# Fitting an antibody Fv to a Burkholderia L,D-TPase domain

This site posed a mixed chemical problem: methionine and aromatic side chains lay among arginines and exposed backbone, so a binder had to cover greasy surface while satisfying the polar groups beside it. The target was an L,D-TPase catalytic domain-containing protein from Burkholderia. Every structure and binding outcome here was computed, not measured.

Target sequence: MSSGARRNQQVGGKKSSAAKRIVVDLSNQRVEAFEGAARVFRFDCVTGDSEHPTDRGAFRIMQKYPTYRSRAYDVQMDYAMFFTGDGKALHQYHGPMPLSLVRMARNTVSDWFGSHGCVRLAEADAKRLYDWAPMGTVVQVS

Starting Fv: VH: QVQLVQSGAEVKKPGASVKVSCKAFGYTFTDYWMHWVRQAPGQGLEWVGWIYPPSGTTRYAQKFQGRVTMTRDTSISTAYMELSRLRSDDTAVYYCARSPVDNINRTDSWGQGTMVTVSS VL: DIQMTQSPSSVSASVGDRVTIACQASQYVQDFLNWYQQRPGKAPQLLIYAASNLQSGVPSRFSGSGSGTDFTLTINSLQPEDFATYYCQQHEFFSSTFGGGTKLEIK

Predicted starting complex, target first:
């Protein structure tokens, strides 16, 4: 299930002044977004495999693109939030199979060109995270 | 106000290394990317790479992979670029330039440049 | 690598003229395109970022347009201080490439 996240239901919802952070849980294949102690999103994801792992550690979103074209393979990476210098990002999953199936089968290769070890999200979840997370948002991968 | 002050000119022999410094004044060093750009005499501009000062994460132009190392010391608001195995065609003025972390393209302040001459 | 082709490589013009400088990318770069002015012996100065945004403190006679692969810098009503070399630059997270430069000379 890719959409267990609670939505800001709304209009007039105040963005928190509390520090924003994204937590990537490699074991549970889940992304959670926090404003201070409050969890505002919880999304299913698929991260890197043993060949191209998603790096553990504390990072920050260093660059965002609403669309980004991989020139080598001419592939669009939508809602891209880069957090490593070598090109790992949170972004929209564009594969032919539903993300839920990929997540259950365990993606054996993250051969997404230029995006080894990326954190892939369903389109709606990627957009929500992208719109919420400014540049410099902490990304904790554990 | 905002100022990037680079180390002085260097003369090196082929095969040596050079380390250029760029000290930042008048702003919060960790709120800005630091880029390095070079210009050979009479030639155009060439991007060398960037460093993200909060984490020290770097990205280098492919041409310089394996020969360049960019570092920083946030306690003294200073970025460094070291280029090894120098060749005569590395002779250039080396500039540092900053951009806001939320707009990597907006290189809004440049250092004065450091001339590096590589000659036998 | 993305190649950036500037044209012309030099142009002679008079004070008051309108000058147009072109920059063409070998591949799609969206609007990740900067323009710089460089005077002899000086560091480059940013004029335009993200194809069309005027940098703070730059006179309004400078403007940029274009997207994708074809970009233009326009200088309206050329002033004496505008005689310099101009560079375009594509700049993304992963890489950056400058054009070869356009030298603007007084006629």
């Amino acid at each position: 299930m890719s959409s267990g996240a609670r939505r800001n239901q709304q209009v007039g919802g105040k963005k928190s002044s509390a520090a924003k952070r994204i937590v990537v849980d490699l074991s549970n294949q889940r992304v959670e977004a926090f404003e201070g102690a409050a969890r505002v999103f919880r999304f299913d994801c698929v991260t890197g495999d043993s060949e191209h792992p998603t790096d553990r550690g504390a990072f920050r979103i260093m660059q965002k693109y609403p669309t980004y074209r991989s020139r080598a393979y001419d592939v669009q990476m939508d809602y891209a939030m880069f957090f490593t210098g070598d090109g790992k990002a949170l972004h929209q999953y564009h594969g032919p199979m539903p993300l839920s199936l990929v997540r259950m089968a365990r993606n054996t290769v993250s051969d997404w060109f230029g995006s080894h070890g990326c954190v892939r999200l369903a389109e709606a979840d990627a957009k929500r995270l992208y719109d919420w997370a400014p540049m410099g948002t902490v990304v904790q991968v554990s | 106000q905002v100022q990037l002050v680079q180390s002085g000119a260097e003369v090196k022999k082929p095969g040596a290394s050079v380390k250029v410094s760029c000290k930042a004044f008048g702003y919060t060093f960790t709120d800005y990317w630091m880029h390095w750009v070079r210009q050979a005499p009479g030639q155009g501009l060439e991007w060398v790479g960037w460093i993200y000062p909060p984490s020290g994460t770097t990205r280098y132009a492919q041409k310089f992979q394996g020969r360049v190392t960019m570092t920083r010391d946030t306690s003294i608001s200073t970025a460094y670029m070291e280029l090894s195995r120098l060749r005569s065609d590395d002779t250039a003025v080396y500039y540092c330039a900053r951009s806001p972390v939320d707009n990597i393209n907006r290189t809004d302040s440049w250092g004065q440049g450091t001339m590096v001459t590589v000659s036998s | 690598d993305i190649q950036m082709t500037q044209s012309p490589s030099s142009v002679s013009a008079s004070v008051g003229d309108r000058v147009t400088i072109a920059c063409q990318a070998s591949q799609y770069v969206q609007d990740f395109l900067n323009w710089y002015q460089q005077r002899p012996g000086k560091a480059p100065q940013l004029l335009i970022y993200a194809a069309s945004n005027l940098q703070s403190g730059v006179p309004s006679r400078f403007s940029g347009s274009g997207s994708g692969t074809d970009f233009t810098l326009t200088i309206n009503s050329l002033q004496p201080e505008d005689f310099a070399t101009y560079y375009c630059q594509q700049h993304e997270f992963f890489s950056s490439t400058f054009g070869g430069g356009t030298k603007l000379e007084i006629k």

Numbering runs sequentially along each chain, with binder residues marked VH or VL.

In the starting model, VH W33, Y52 and T57 surrounded target M62, while VL F93 and F94 covered the area around target F82. VL E92 hydrogen-bonded to target Y68 and formed a salt bridge with target R71. Each mutant was made from the incumbent, the best design so far.

## 1. VH W33Y, VH R106K and VL F93I

These three swaps scored level with the incumbent and were not kept. VH Y33 still met target M62, and VH position 106 had no steady contact either way. The smaller VL I93 gave up target T84 and G85 but made a backbone hydrogen bond to Q63. The pose shifted, and new contacts with target Q63 may have offset losses at G85 and R71.

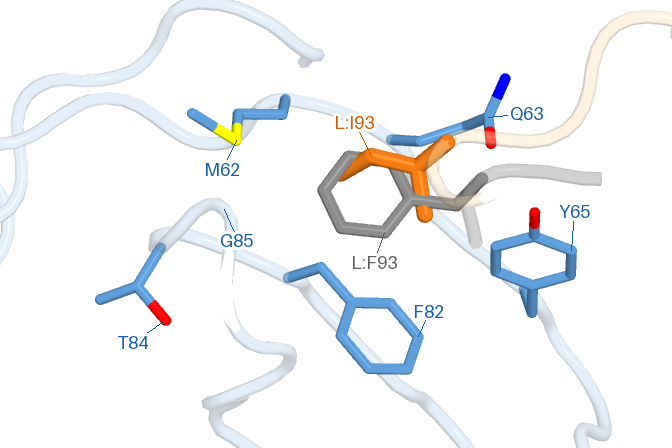
VL F93I, with the old side chain gray, the new one orange and target residues, including M62, Q63 and F82, blue. Each close-up shows one of several predicted models, with close polar atoms joined by dashes; some don't hold up in repeat predictions, and the text doesn't count them.

## 2. VL E92D

Predicted binding was stronger with VL E92D, which became the incumbent. Aspartate kept this CDR-L3 position's bonds to target Y68 and R71 and also settled against Y68. VL F32 reached that tyrosine too, and VL Q30 hydrogen-bonded to the backbone of target R69. An acid one methylene shorter probably let VL sit closer.

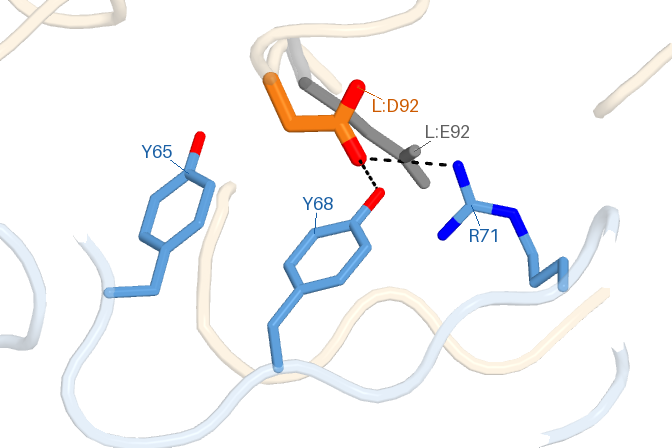
VL E92D near target Y65, Y68 and R71, with the old binder laid onto the new pose.

## 3. VL F94L

The VL F94L mutant scored above the incumbent and replaced it. Leucine retained the ring's contacts with target Y68 and F82 but lost G87, while neighbouring VL S95 gained a hydrogen bond to target R71. A smaller hydrophobe may have given CDR-L3 room to adjust.

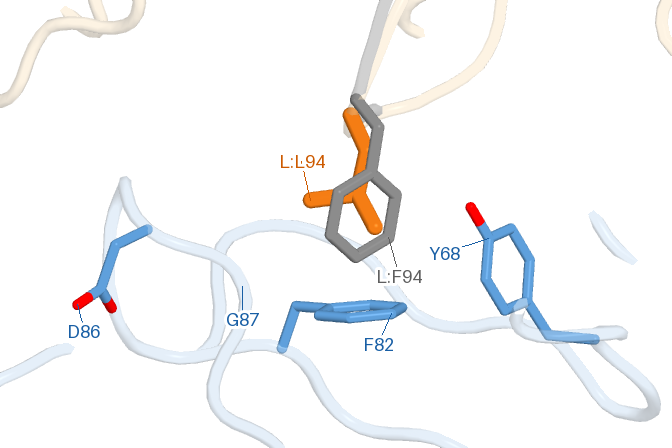
VL F94L beside target Y68, F82 and G87.

## 4. VH D102T, VH N105Q and VL L94F

Together these swaps weakened predicted binding, and the incumbent stayed. In CDR-H3, VH position 102 still only grazed target M135, and VH position 105 still lacked a steady partner. VL F94 regained target G87, but the bond from VL S95 to target R71 disappeared. Given mutant 3, that reversion was the likeliest cause.

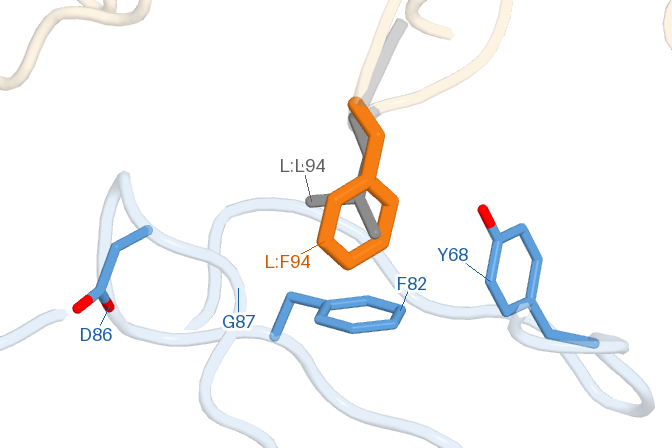
VL L94F with target Y68, F82, D86 and G87.

## 5. VH Y52A, VL F32V and VL L94F

This combination scored far below the incumbent and was dropped. No reliable pose emerged, so new contacts could not be read. It removed the rings that VH Y52 had laid against target M62 and VL F32 against target Y65 and Y68, and restored the less favoured VL F94. Any of these could have contributed.

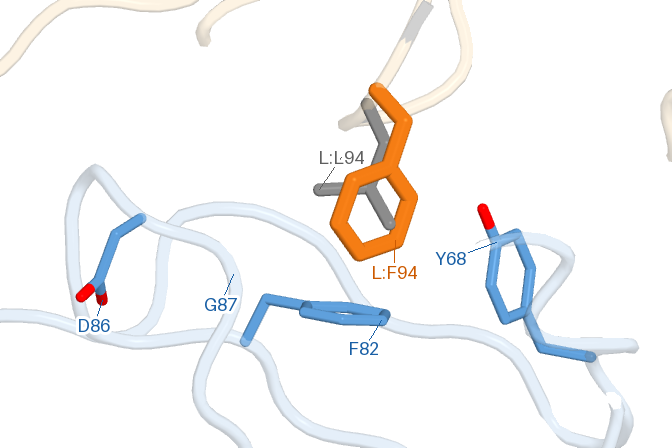
VL L94F shown against target Y68 and F82.

## 6. VH N105E

Predicted binding was essentially unchanged by VH N105E, so the incumbent stood. Where asparagine had no steady contact, glutamate lay against target Y65 and hydrogen-bonded to it. The cost of stripping water from a carboxylate may have cancelled that gain.

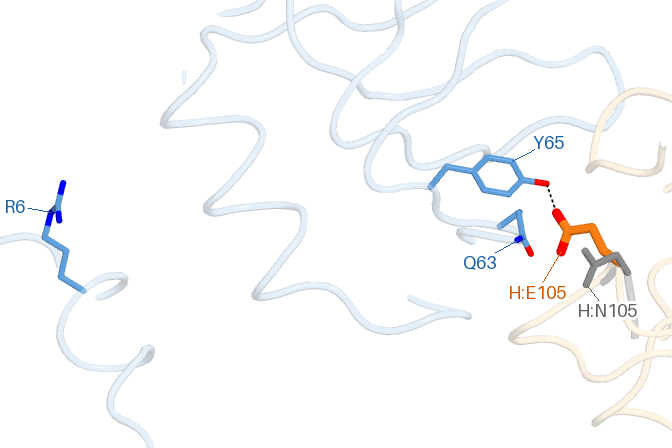
VH N105E near target R6, Q63 and Y65.

## 7. VH V101M

The VH V101M swap roughly tied with the incumbent and was set aside. Methionine, like valine, only skimmed target M62, Q63 and M135, so its extra length apparently found little to grip.

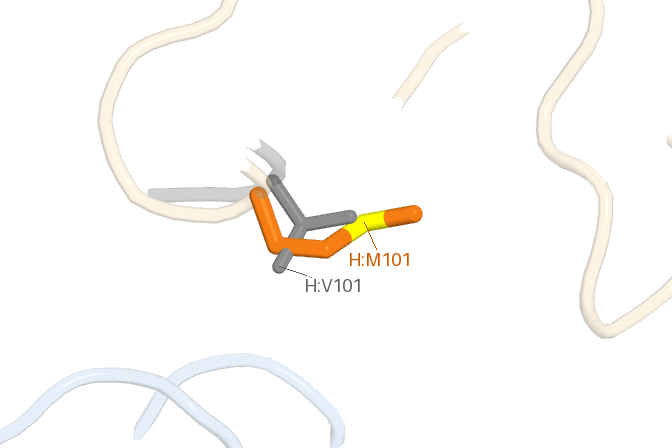
VH V101M, with no target residue close enough to be drawn.

## 8. VH T57H

With VH T57H, predicted binding was much weaker, and threonine stayed. Both residues touched target M62 from CDR-H2, so the contacts did not explain the drop. The larger imidazole may have fitted poorly where a compact side chain had sat.

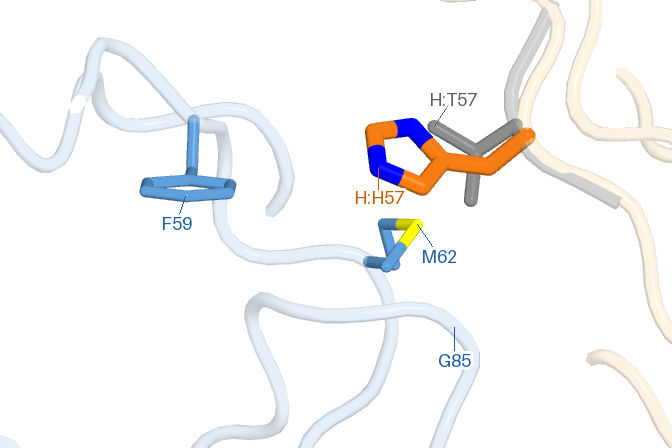
VH T57H beside target F59, M62 and G85.

## 9. VH I104Y, VL Q30F and VL D31Q

This mutant fell far below the incumbent and was discarded, without a dependable pose. VL Q30 had touched target Y68 and hydrogen-bonded to the backbone of T67 and R69, bonds a phenyl ring cannot make. VH I104 had only brushed target Q63 and Y65, and VL D31 had no steady partner. Losing the glutamine amide was a plausible cause, but was not isolated.

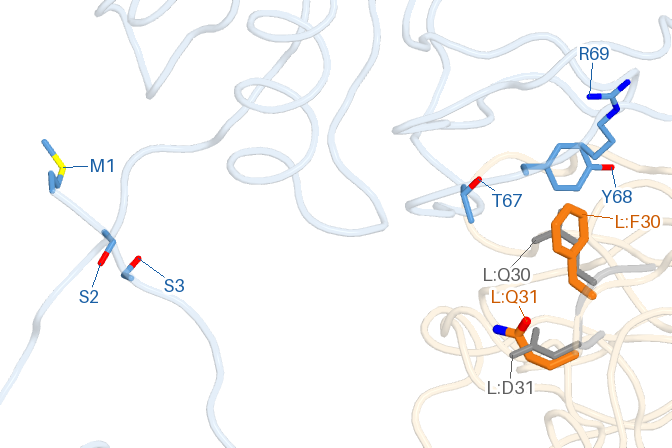
VL Q30F and D31Q with target residues including T67, Y68 and R69.

## 10. VH V101M, VH I104M and VH N105E

These three CDR-H3 swaps strengthened predicted binding, and all entered the incumbent. VH M104 rested against target Q63, which isoleucine had hardly reached, and VH E105 hydrogen-bonded to target Y65. VH M101 remained peripheral. Since V101M and N105E had each been neutral, the flexible, unbranched methionine at VH 104 probably mattered, though it may have needed its companions.

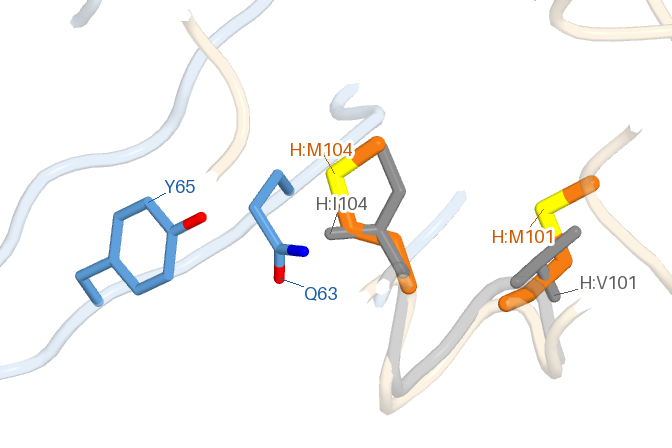
VH V101M and I104M near target Q63 and Y65.

## 11. VH Y52Q

The VH Y52Q mutant scored below the incumbent and was rejected. Glutamine still touched target M62, and VH W50 now did too. A polar amide presumably offered the methionine a poorer surface than a broad aromatic face had.

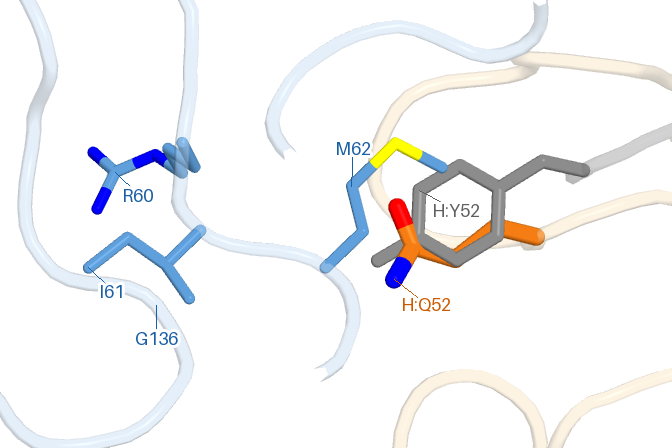
VH Y52Q beside target R60, I61, M62 and G136.

## 12. VH Y52D, VH D102G and VL D92S

Predicted binding was far weaker after these swaps, and none was kept. The model could not place the Fv with confidence. A charge replaced the ring beside target M62, glycine may have loosened CDR-H3 near target M135, and serine could not form the salt bridge to target R71. Their separate costs remained unknown.

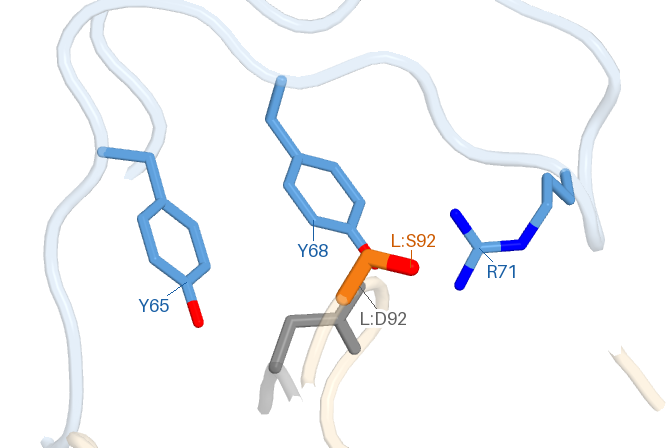
VL D92S laid onto the earlier design's pose, near target Y65, Y68 and R71.

## 13. VH M104A, VL D92G and VL F93L

The incumbent also survived this trio, which scored far below it and gave no trustworthy pose. The swaps trimmed the side chain meeting target Q63, removed the acid serving target Y68 and R71, and replaced the ring spanning target M62, Q63, Y65 and F82. The losses probably compounded.

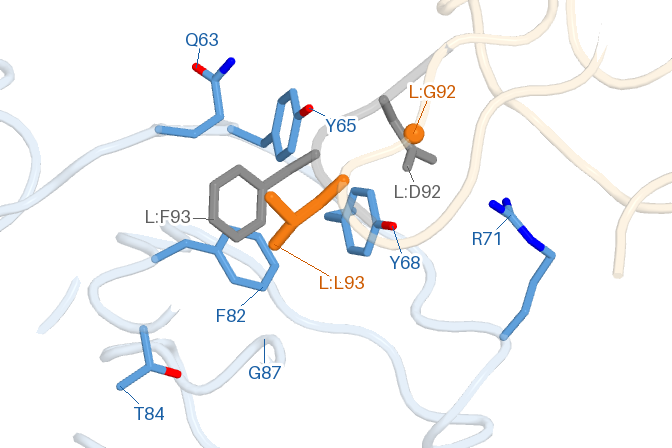
VL F93L and D92G laid onto the earlier design's pose, with target residues including Y65, Y68, R71 and F82.

## 14. VL F93M

On its own, VL F93M weakened predicted binding, so phenylalanine remained. Methionine reached the same target residues, M62, Q63, Y65 and F82, and the backbone hydrogen bond to Y65 persisted. The contacts therefore offered no explanation, although a rigid, flat ring may have filled the space better.

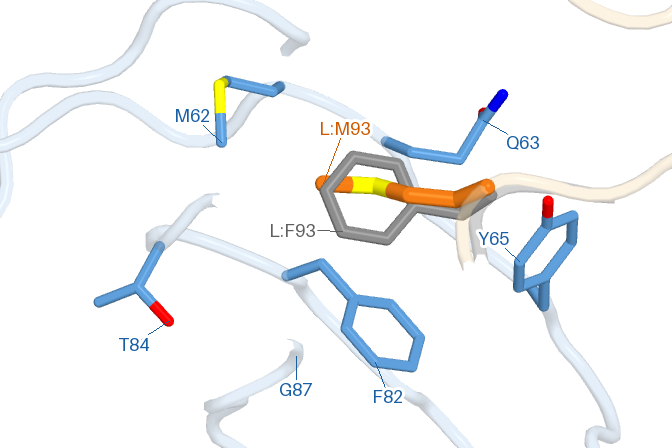
VL F93M among target M62, Q63, Y65 and F82.

## The final design and what the predictions favoured

Mutant 10 was the best overall and scored far above the start. It carried VH V101M, I104M and N105E with VL E92D and F94L.

Final Fv: VH: QVQLVQSGAEVKKPGASVKVSCKAFGYTFTDYWMHWVRQAPGQGLEWVGWIYPPSGTTRYAQKFQGRVTMTRDTSISTAYMELSRLRSDDTAVYYCARSPMDNMERTDSWGQGTMVTVSS VL: DIQMTQSPSSVSASVGDRVTIACQASQYVQDFLNWYQQRPGKAPQLLIYAASNLQSGVPSRFSGSGSGTDFTLTINSLQPEDFATYYCQQHDFLSSTFGGGTKLEIK

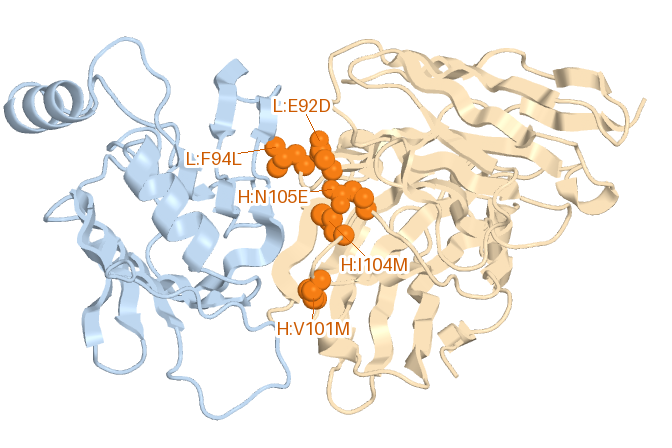
The final complex, with the target pale blue, the binder pale orange and side chains that differ from the start as orange spheres.

In CDR-L3, the predictions favoured a short acid at VL 92 for target Y68 and R71, phenylalanine at VL 93 across target M62 and F82, and leucine at VL 94 against target Y68 and F82. The confidently modelled final interface also used the VL Q30 amide for target backbone, the VL F32 ring for target Y65 and Y68, and VL S95 for target R71.

In VH, they favoured an aromatic at 52 and compact threonine at 57, which joined VH W33 around target M62, while VH R59 bonded to the backbone of target G85. VH M104 and E105, introduced together with VH M101, served target Q63 and Y65.

The swaps to avoid were histidine at VH 57, phenylalanine at VL 94 and loss of the ring at VH 52 or VL 93. Removing the VL 92 acid, VL 30 amide or VL 32 ring also looked risky, though that evidence came only from combined swaps.